Substitutions in an antibody Fv against a MerR-type domain

The target is an HTH merR-type domain-containing protein from a Bacteroidota bacterium.

Target sequence: MPSTKRYYTLSEIATLLHVPEYQARRWVRLFLALPPRKMYRIPAESLPLLQKVRTGVYVHRLRGQELRAFVEGKANLPTAVDYPTLLRTLLAEIEACLKELGDPPLKEP

Starting Fv, with each chain numbered sequentially: VH: EVKLVESGGGLVKPGGSLKLSCAASGFDLDEYEMSWVRQTADKRLEWVASIYLGGFIYYSGSVKGRFTISRDIARNILYLQMSSLRSEDTAMYYCAREDDRTDTIAYWGQGTLVTVSA VL: DVVVTQTPLSLPVSLGDQASISCRSSQSLLGNDGYNYLEWYLQKPGQSPKLLIYKASNRLSGVPDRFSGSGSGTDFTLKISRVEAEDLGVYYCFQDLQLPLTFGGGTKLEIK

Every complex described here is a predicted structure, and effects on binding are judged from computed interface scores, not from experiment.

1. What happens when heavy-chain E98D shortens an acidic side chain in CDR-H3? The variant is level with the starting design by the score. E98 forms a salt bridge with target R29, whereas D98 makes no steady contact and the pose shifts. That bridge seems dispensable, and the starting design remains the parent, on which the next round builds.

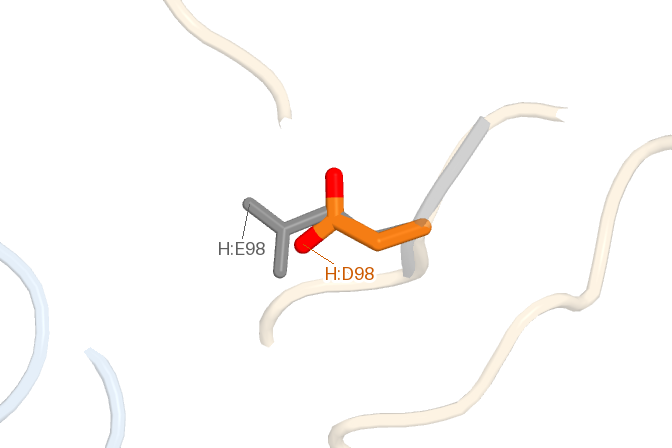
Heavy-chain E98D, with the old binder overlaid on the new pose, the old side chain gray and the new one orange; target residues, blue in other close-ups, are too distant to be drawn. Here and below, any dashes link polar atoms that lie close in one sampled model; only those that persist from model to model count as bonds in the text.

2. How does heavy-chain Y32M, in CDR-H1, affect the design? It performs about as well as the parent in silico. Y32 only grazes target R26, and M32 has no lasting contact. Heavy-chain E31 loses its salt bridge to R26 and heavy-chain F56 its contact with target P35, while heavy-chain L53 settles against R26. These changes may offset one another, and Y32 stays.

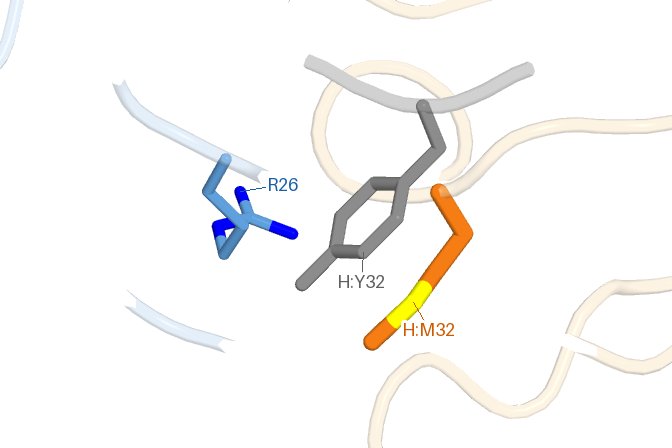
Heavy-chain Y32M beside target R26.

3. What follows when heavy-chain F56N puts a small amide in place of a CDR-H2 ring? Predicted binding hardly changes. F56 lies across the target loop at L34, P35 and P36, while N56 just brushes L34. The ring's packing apparently contributes little in this parent, which is kept.

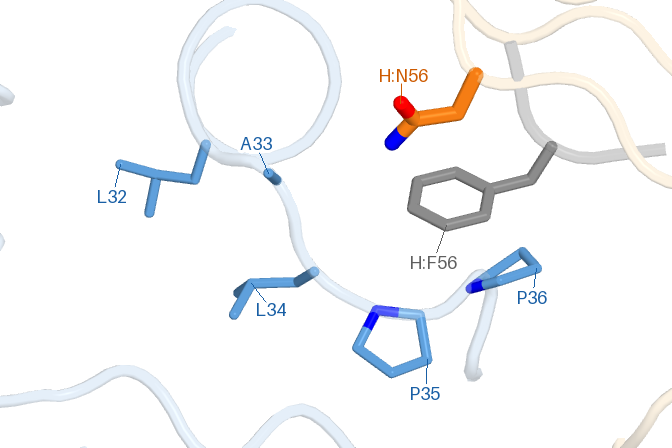
Heavy-chain F56N with target L32, A33, L34, P35 and P36.

4. What does the added bulk of heavy-chain G54W do in CDR-H2? This variant is expected to be a far stronger binder. Glycine has only a glancing contact with target R29. Tryptophan rests against target L30, F31, L32 and A33, where a helix gives way to a loop, and hydrogen-bonds to the backbone of R29 and L32. Covering this nonpolar patch probably accounts for much of the gain. Among other adjustments, heavy-chain E31 trades a backbone hydrogen bond with target R26 for packing against L30, and light-chain D33 no longer sits near the like charge of target E21. The variant becomes the parent.

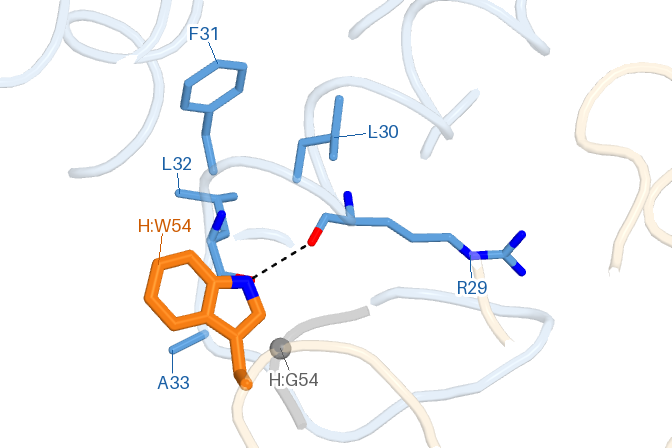
Heavy-chain G54W with target R29, L30, F31, L32 and A33.

5. How does the smaller side chain of heavy-chain Y58V fare in CDR-H2? The score barely separates it from the parent. Y58 leans on target P36, a contact valine does not maintain. Meanwhile, heavy-chain D100 gains packing against target R26 and a salt bridge to R29, which may compensate. The substitution is not carried forward.

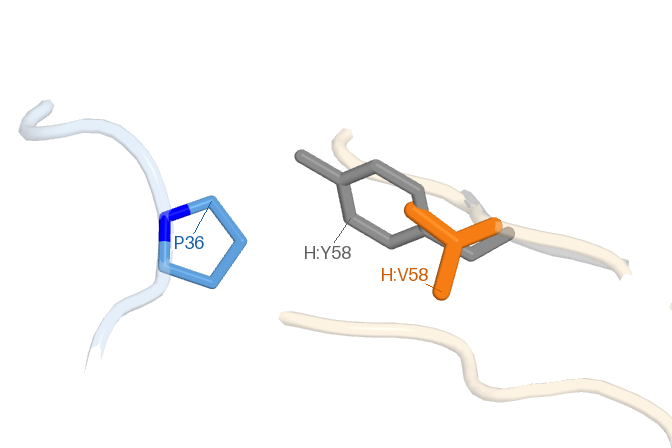
Heavy-chain Y58V beside target P36.

6. What is the effect of an acid in CDR-H2, introduced by heavy-chain F56D? The variant underperforms the parent in silico. Of the target L34–P36 stretch covered by phenylalanine, aspartate touches only P36. Asparagine gave up that packing without penalty, although in an earlier parent, so the likelier problem is an unpaired charge beside a nonpolar loop. F56 is retained.

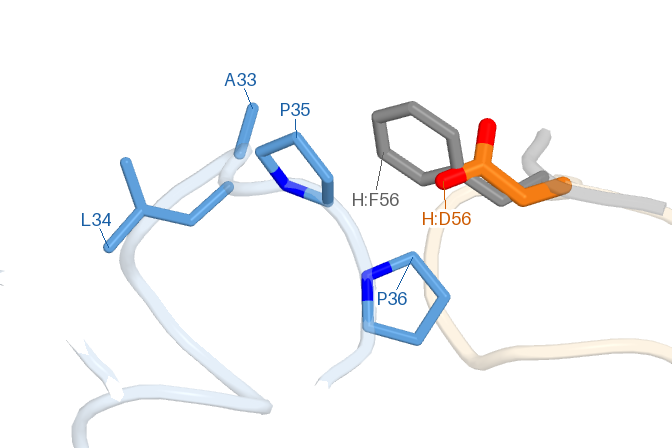
Heavy-chain F56D with target A33, L34, P35 and P36.

7. What comes of exchanging a ring for a flexible, charged side chain with heavy-chain W54K? The two designs are expected to bind about equally well. Lysine lacks tryptophan's backbone hydrogen bonds and its contact with target L30, but still lies along F31, L32 and A33, and heavy-chain F56 now touches A33 too. This suggests that reaching the patch, which lysine's long hydrocarbon stem can do, matters more than the ring or its hydrogen bonds. The parent keeps W54.

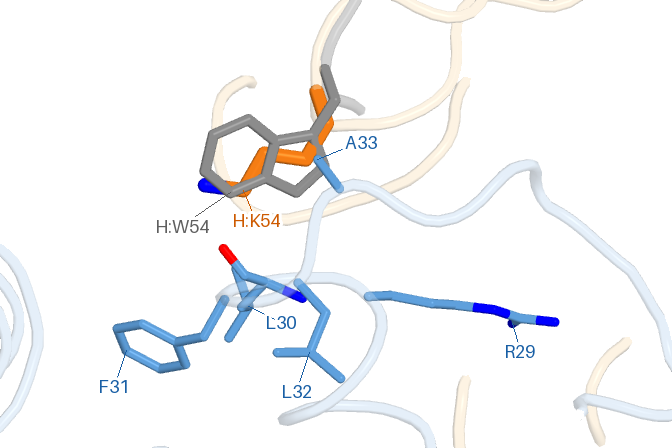
Heavy-chain W54K with target R29, L30, F31, L32 and A33.

8. How does CDR-H3 respond to heavy-chain D103H? The result is inferior by the score. D103 forms salt bridges with target R25, R29 and K38. Histidine keeps the packing against R25 and K38 and the backbone hydrogen bond with K38, and it hydrogen-bonds to R25, but the bridges disappear. Heavy-chain E33 switches from R29 to R25, and heavy-chain E98 also pairs with R25, apparently without making up for the missing charge. D103 stays.

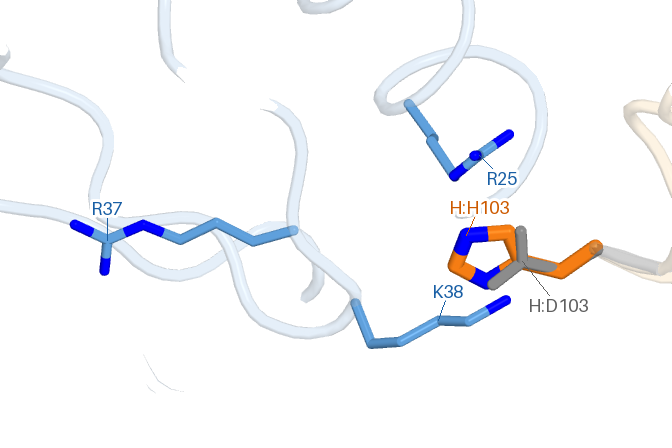
Heavy-chain D103H with target R25, R37 and K38, the old binder overlaid on the new pose.

9. What happens with a compact, branched side chain, as in heavy-chain W54V? A far weaker binder is predicted, and the substitution is dropped. Valine touches target L30 and makes a backbone hydrogen bond with target K107, but loses tryptophan's hydrogen bonds and its contacts with F31, L32 and A33. Tryptophan and lysine both reach those residues, while glycine and valine do not, so length seems to count for more than hydrophobicity alone.

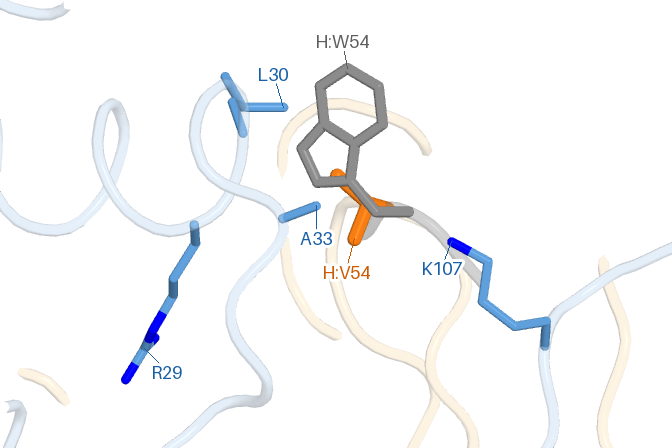
Heavy-chain W54V with target R29, L30, A33 and K107, the old binder overlaid on the new pose.

10. How does the neutral amide of heavy-chain D103Q compare with the acid? It underperforms in silico, so the parent stands. Glutamine lies against target R25 and hydrogen-bonds to it, but forms no salt bridges and lets go of target K38. Light-chain D96 also loses its packing against K38. Even though light-chain K55 is no longer close to the like charge of R25, hydrogen bonding seems a poor replacement for charge pairing here.

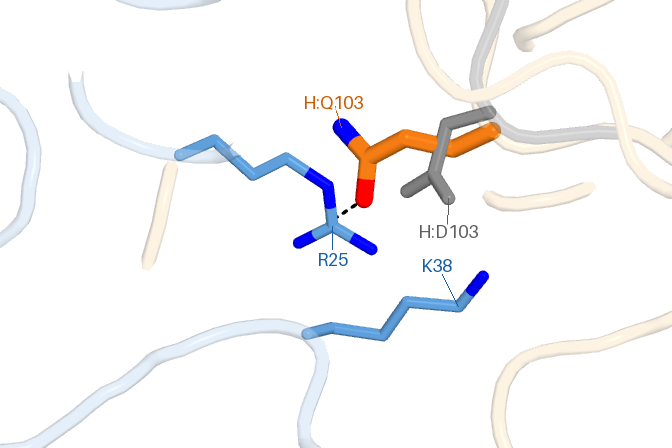
Heavy-chain D103Q with target R25 and K38, the old binder overlaid on the new pose.

11. What does heavy-chain E98Y do by placing an aromatic ring in CDR-H3? The variant is superior by the score and becomes the parent. The salt bridge from E98 to target R29 gives way to tyrosine packing against that arginine, and the pose shifts. Heavy-chain D100 gains a bridge to R29 as heavy-chain D103 loses one, and heavy-chain E31 adds a backbone hydrogen bond with R29. Aromatic rings sit well against arginine, so R29 may benefit from having a ring beside it while other acids meet its charge. That fits the earlier indifference to E98D.

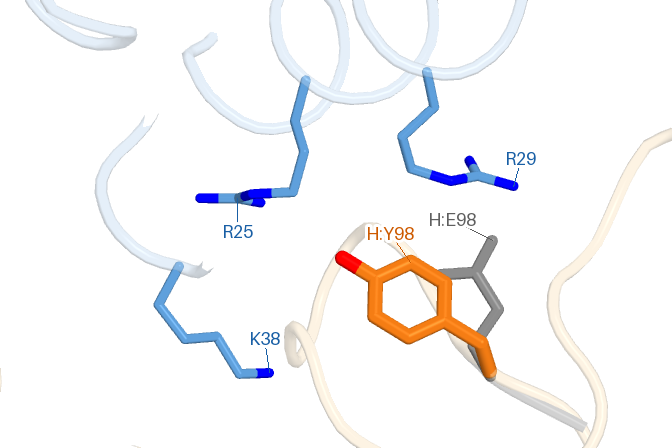
Heavy-chain E98Y with target R25, R29 and K38, the old binder overlaid on the new pose.

12. And how does a ring fare a few residues along, with heavy-chain D103W? This design is expected to be a weaker binder and is set aside. Tryptophan presses against target E21 and R25 and keeps the backbone hydrogen bond with K38, but the salt bridges to R25 and K38 are gone. Histidine, glutamine and tryptophan differ in shape yet all fall short, which points to a need for negative charge.

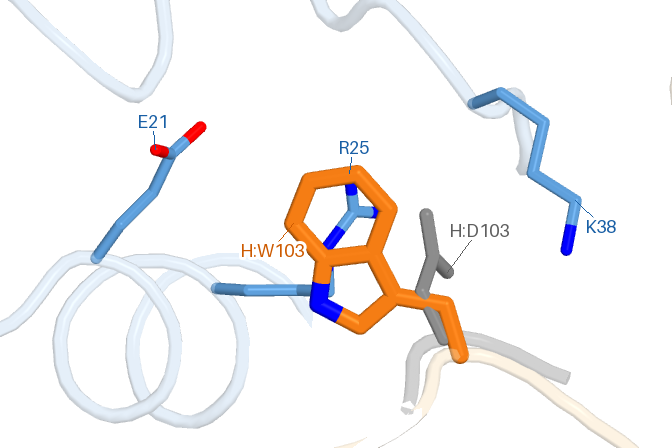
Heavy-chain D103W with target E21, R25 and K38.

13. What results when heavy-chain D100N keeps a CDR-H3 side chain's shape but removes its charge? The variant is far inferior by the score. Asparagine preserves the backbone hydrogen bond with target R25 and the packing against R26, but loses the salt bridges to R26 and R29. The pose shifts, and heavy-chain Y98 gains a hydrogen bond with R29 while heavy-chain E31 loses one. With shape so little altered, the lost charge is the likely cause, and D100 is kept.

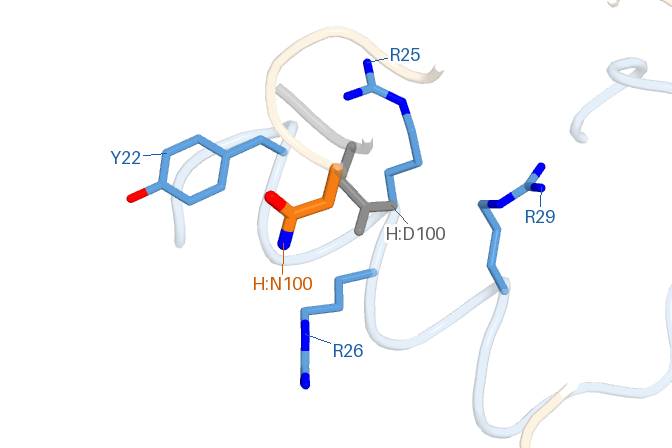
Heavy-chain D100N with target Y22, R25, R26 and R29.

14. What does reversing a CDR-H3 charge with heavy-chain R101E bring? It underperforms by a wide margin in silico, and R101 stays. Arginine both lies against target Y22 and hydrogen-bonds to it, whereas glutamate keeps only the packing. Light-chain Y35 also loses a hydrogen bond to target E21. Arginine's flat, positive tip probably suits the tyrosine ring better, though these contacts may not explain the full size of the drop.

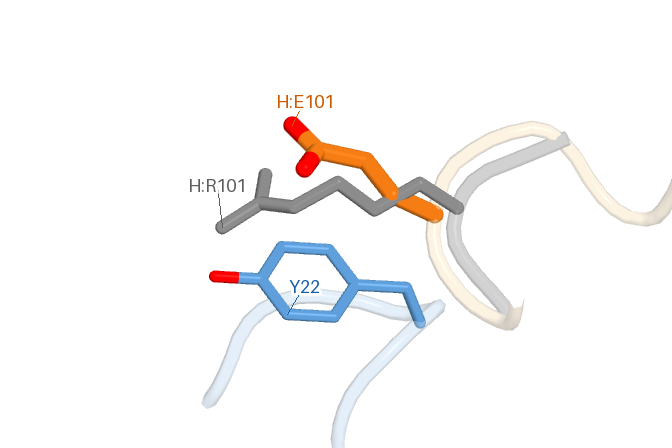
Heavy-chain R101E beside target Y22.

15. How does the flexible, nonpolar side chain of heavy-chain F56M perform? It is on a par with the parent by the score and is not adopted. Methionine covers target L34, P35 and P36 just as phenylalanine does, so a ring seems unnecessary. The hydrogen bond from light-chain Y35 to target E21 vanishes here too, which suggests that its loss alone did not cause the drop with R101E.

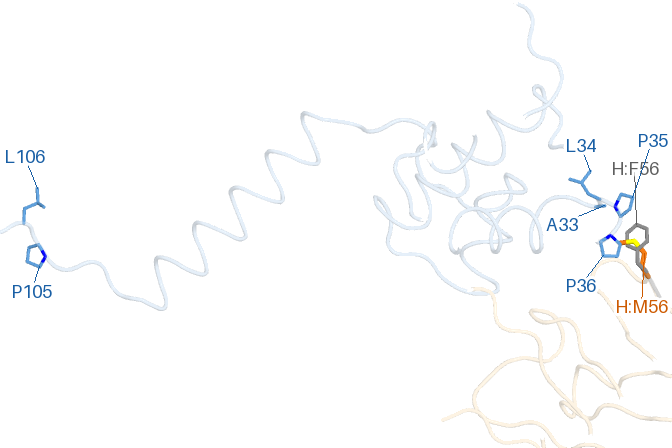
Heavy-chain F56M with target A33, L34, P35, P36, P105 and L106.

16. What happens when heavy-chain E33D shortens an acid in CDR-H1? The variant outperforms the parent in silico and is carried forward. Aspartate keeps the salt bridge to target R29 but gives up glutamate's packing against it, while neighboring heavy-chain Y32 comes to rest on target R26. The shorter acid may let the loop sit more comfortably, although the contacts only partly explain the gain.

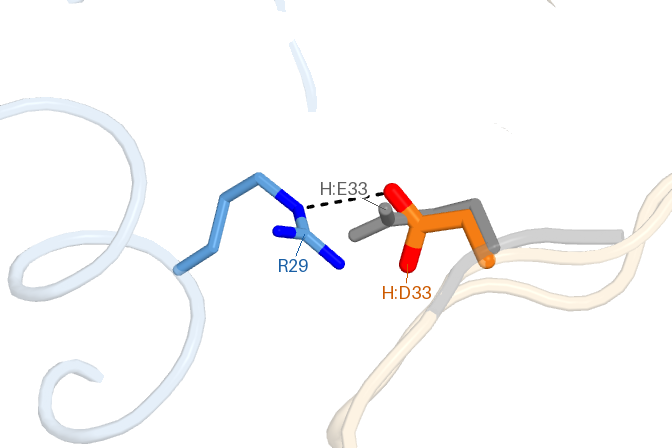
Heavy-chain E33D beside target R29.

The best design carries heavy-chain E33D, G54W and E98Y, with the light chain unchanged. Its interface is predicted with confidence, and it is expected to be a far stronger binder than the starting Fv.

Final sequence: VH: EVKLVESGGGLVKPGGSLKLSCAASGFDLDEYDMSWVRQTADKRLEWVASIYLWGFIYYSGSVKGRFTISRDIARNILYLQMSSLRSEDTAMYYCARYDDRTDTIAYWGQGTLVTVSA VL: DVVVTQTPLSLPVSLGDQASISCRSSQSLLGNDGYNYLEWYLQKPGQSPKLLIYKASNRLSGVPDRFSGSGSGTDFTLKISRVEAEDLGVYYCFQDLQLPLTFGGGTKLEIK

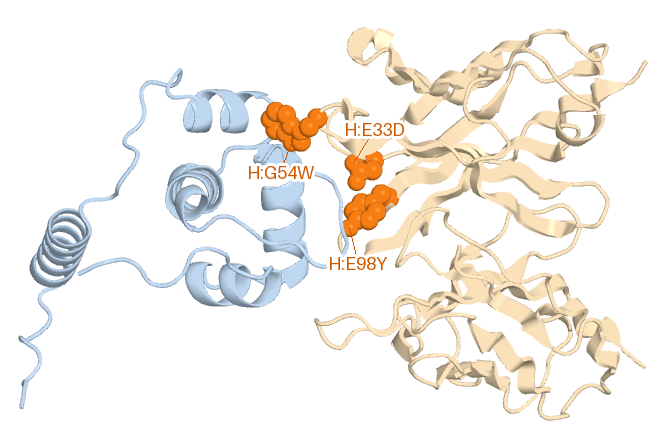
The whole final complex, with the target pale blue, the binder pale orange and the side chains that differ from the start shown as orange spheres.

Against this target, the predictions favor acids facing the basic residues R25, R26, R29 and K38. Heavy-chain D100 pairs with R26 and R29, and heavy-chain D103 with R25 and K38. Heavy-chain E31 and D33 and light-chain D96 add further salt bridges. Not every nearby position needs an acid, since heavy-chain 98 does better with a tyrosine against R29. At heavy-chain 101, arginine is the preferred partner for target Y22.

The predictions also favor a long side chain at heavy-chain 54, either tryptophan or lysine, that reaches target F31, L32 and A33. The target's L34–P36 loop is less demanding, accepting phenylalanine, methionine or asparagine at heavy-chain 56 and tyrosine or valine at heavy-chain 58. The heavy-chain choices they discourage are a short residue at 54, aspartate at 56, glutamate at 101, and removal of the negative charge at 100 or 103.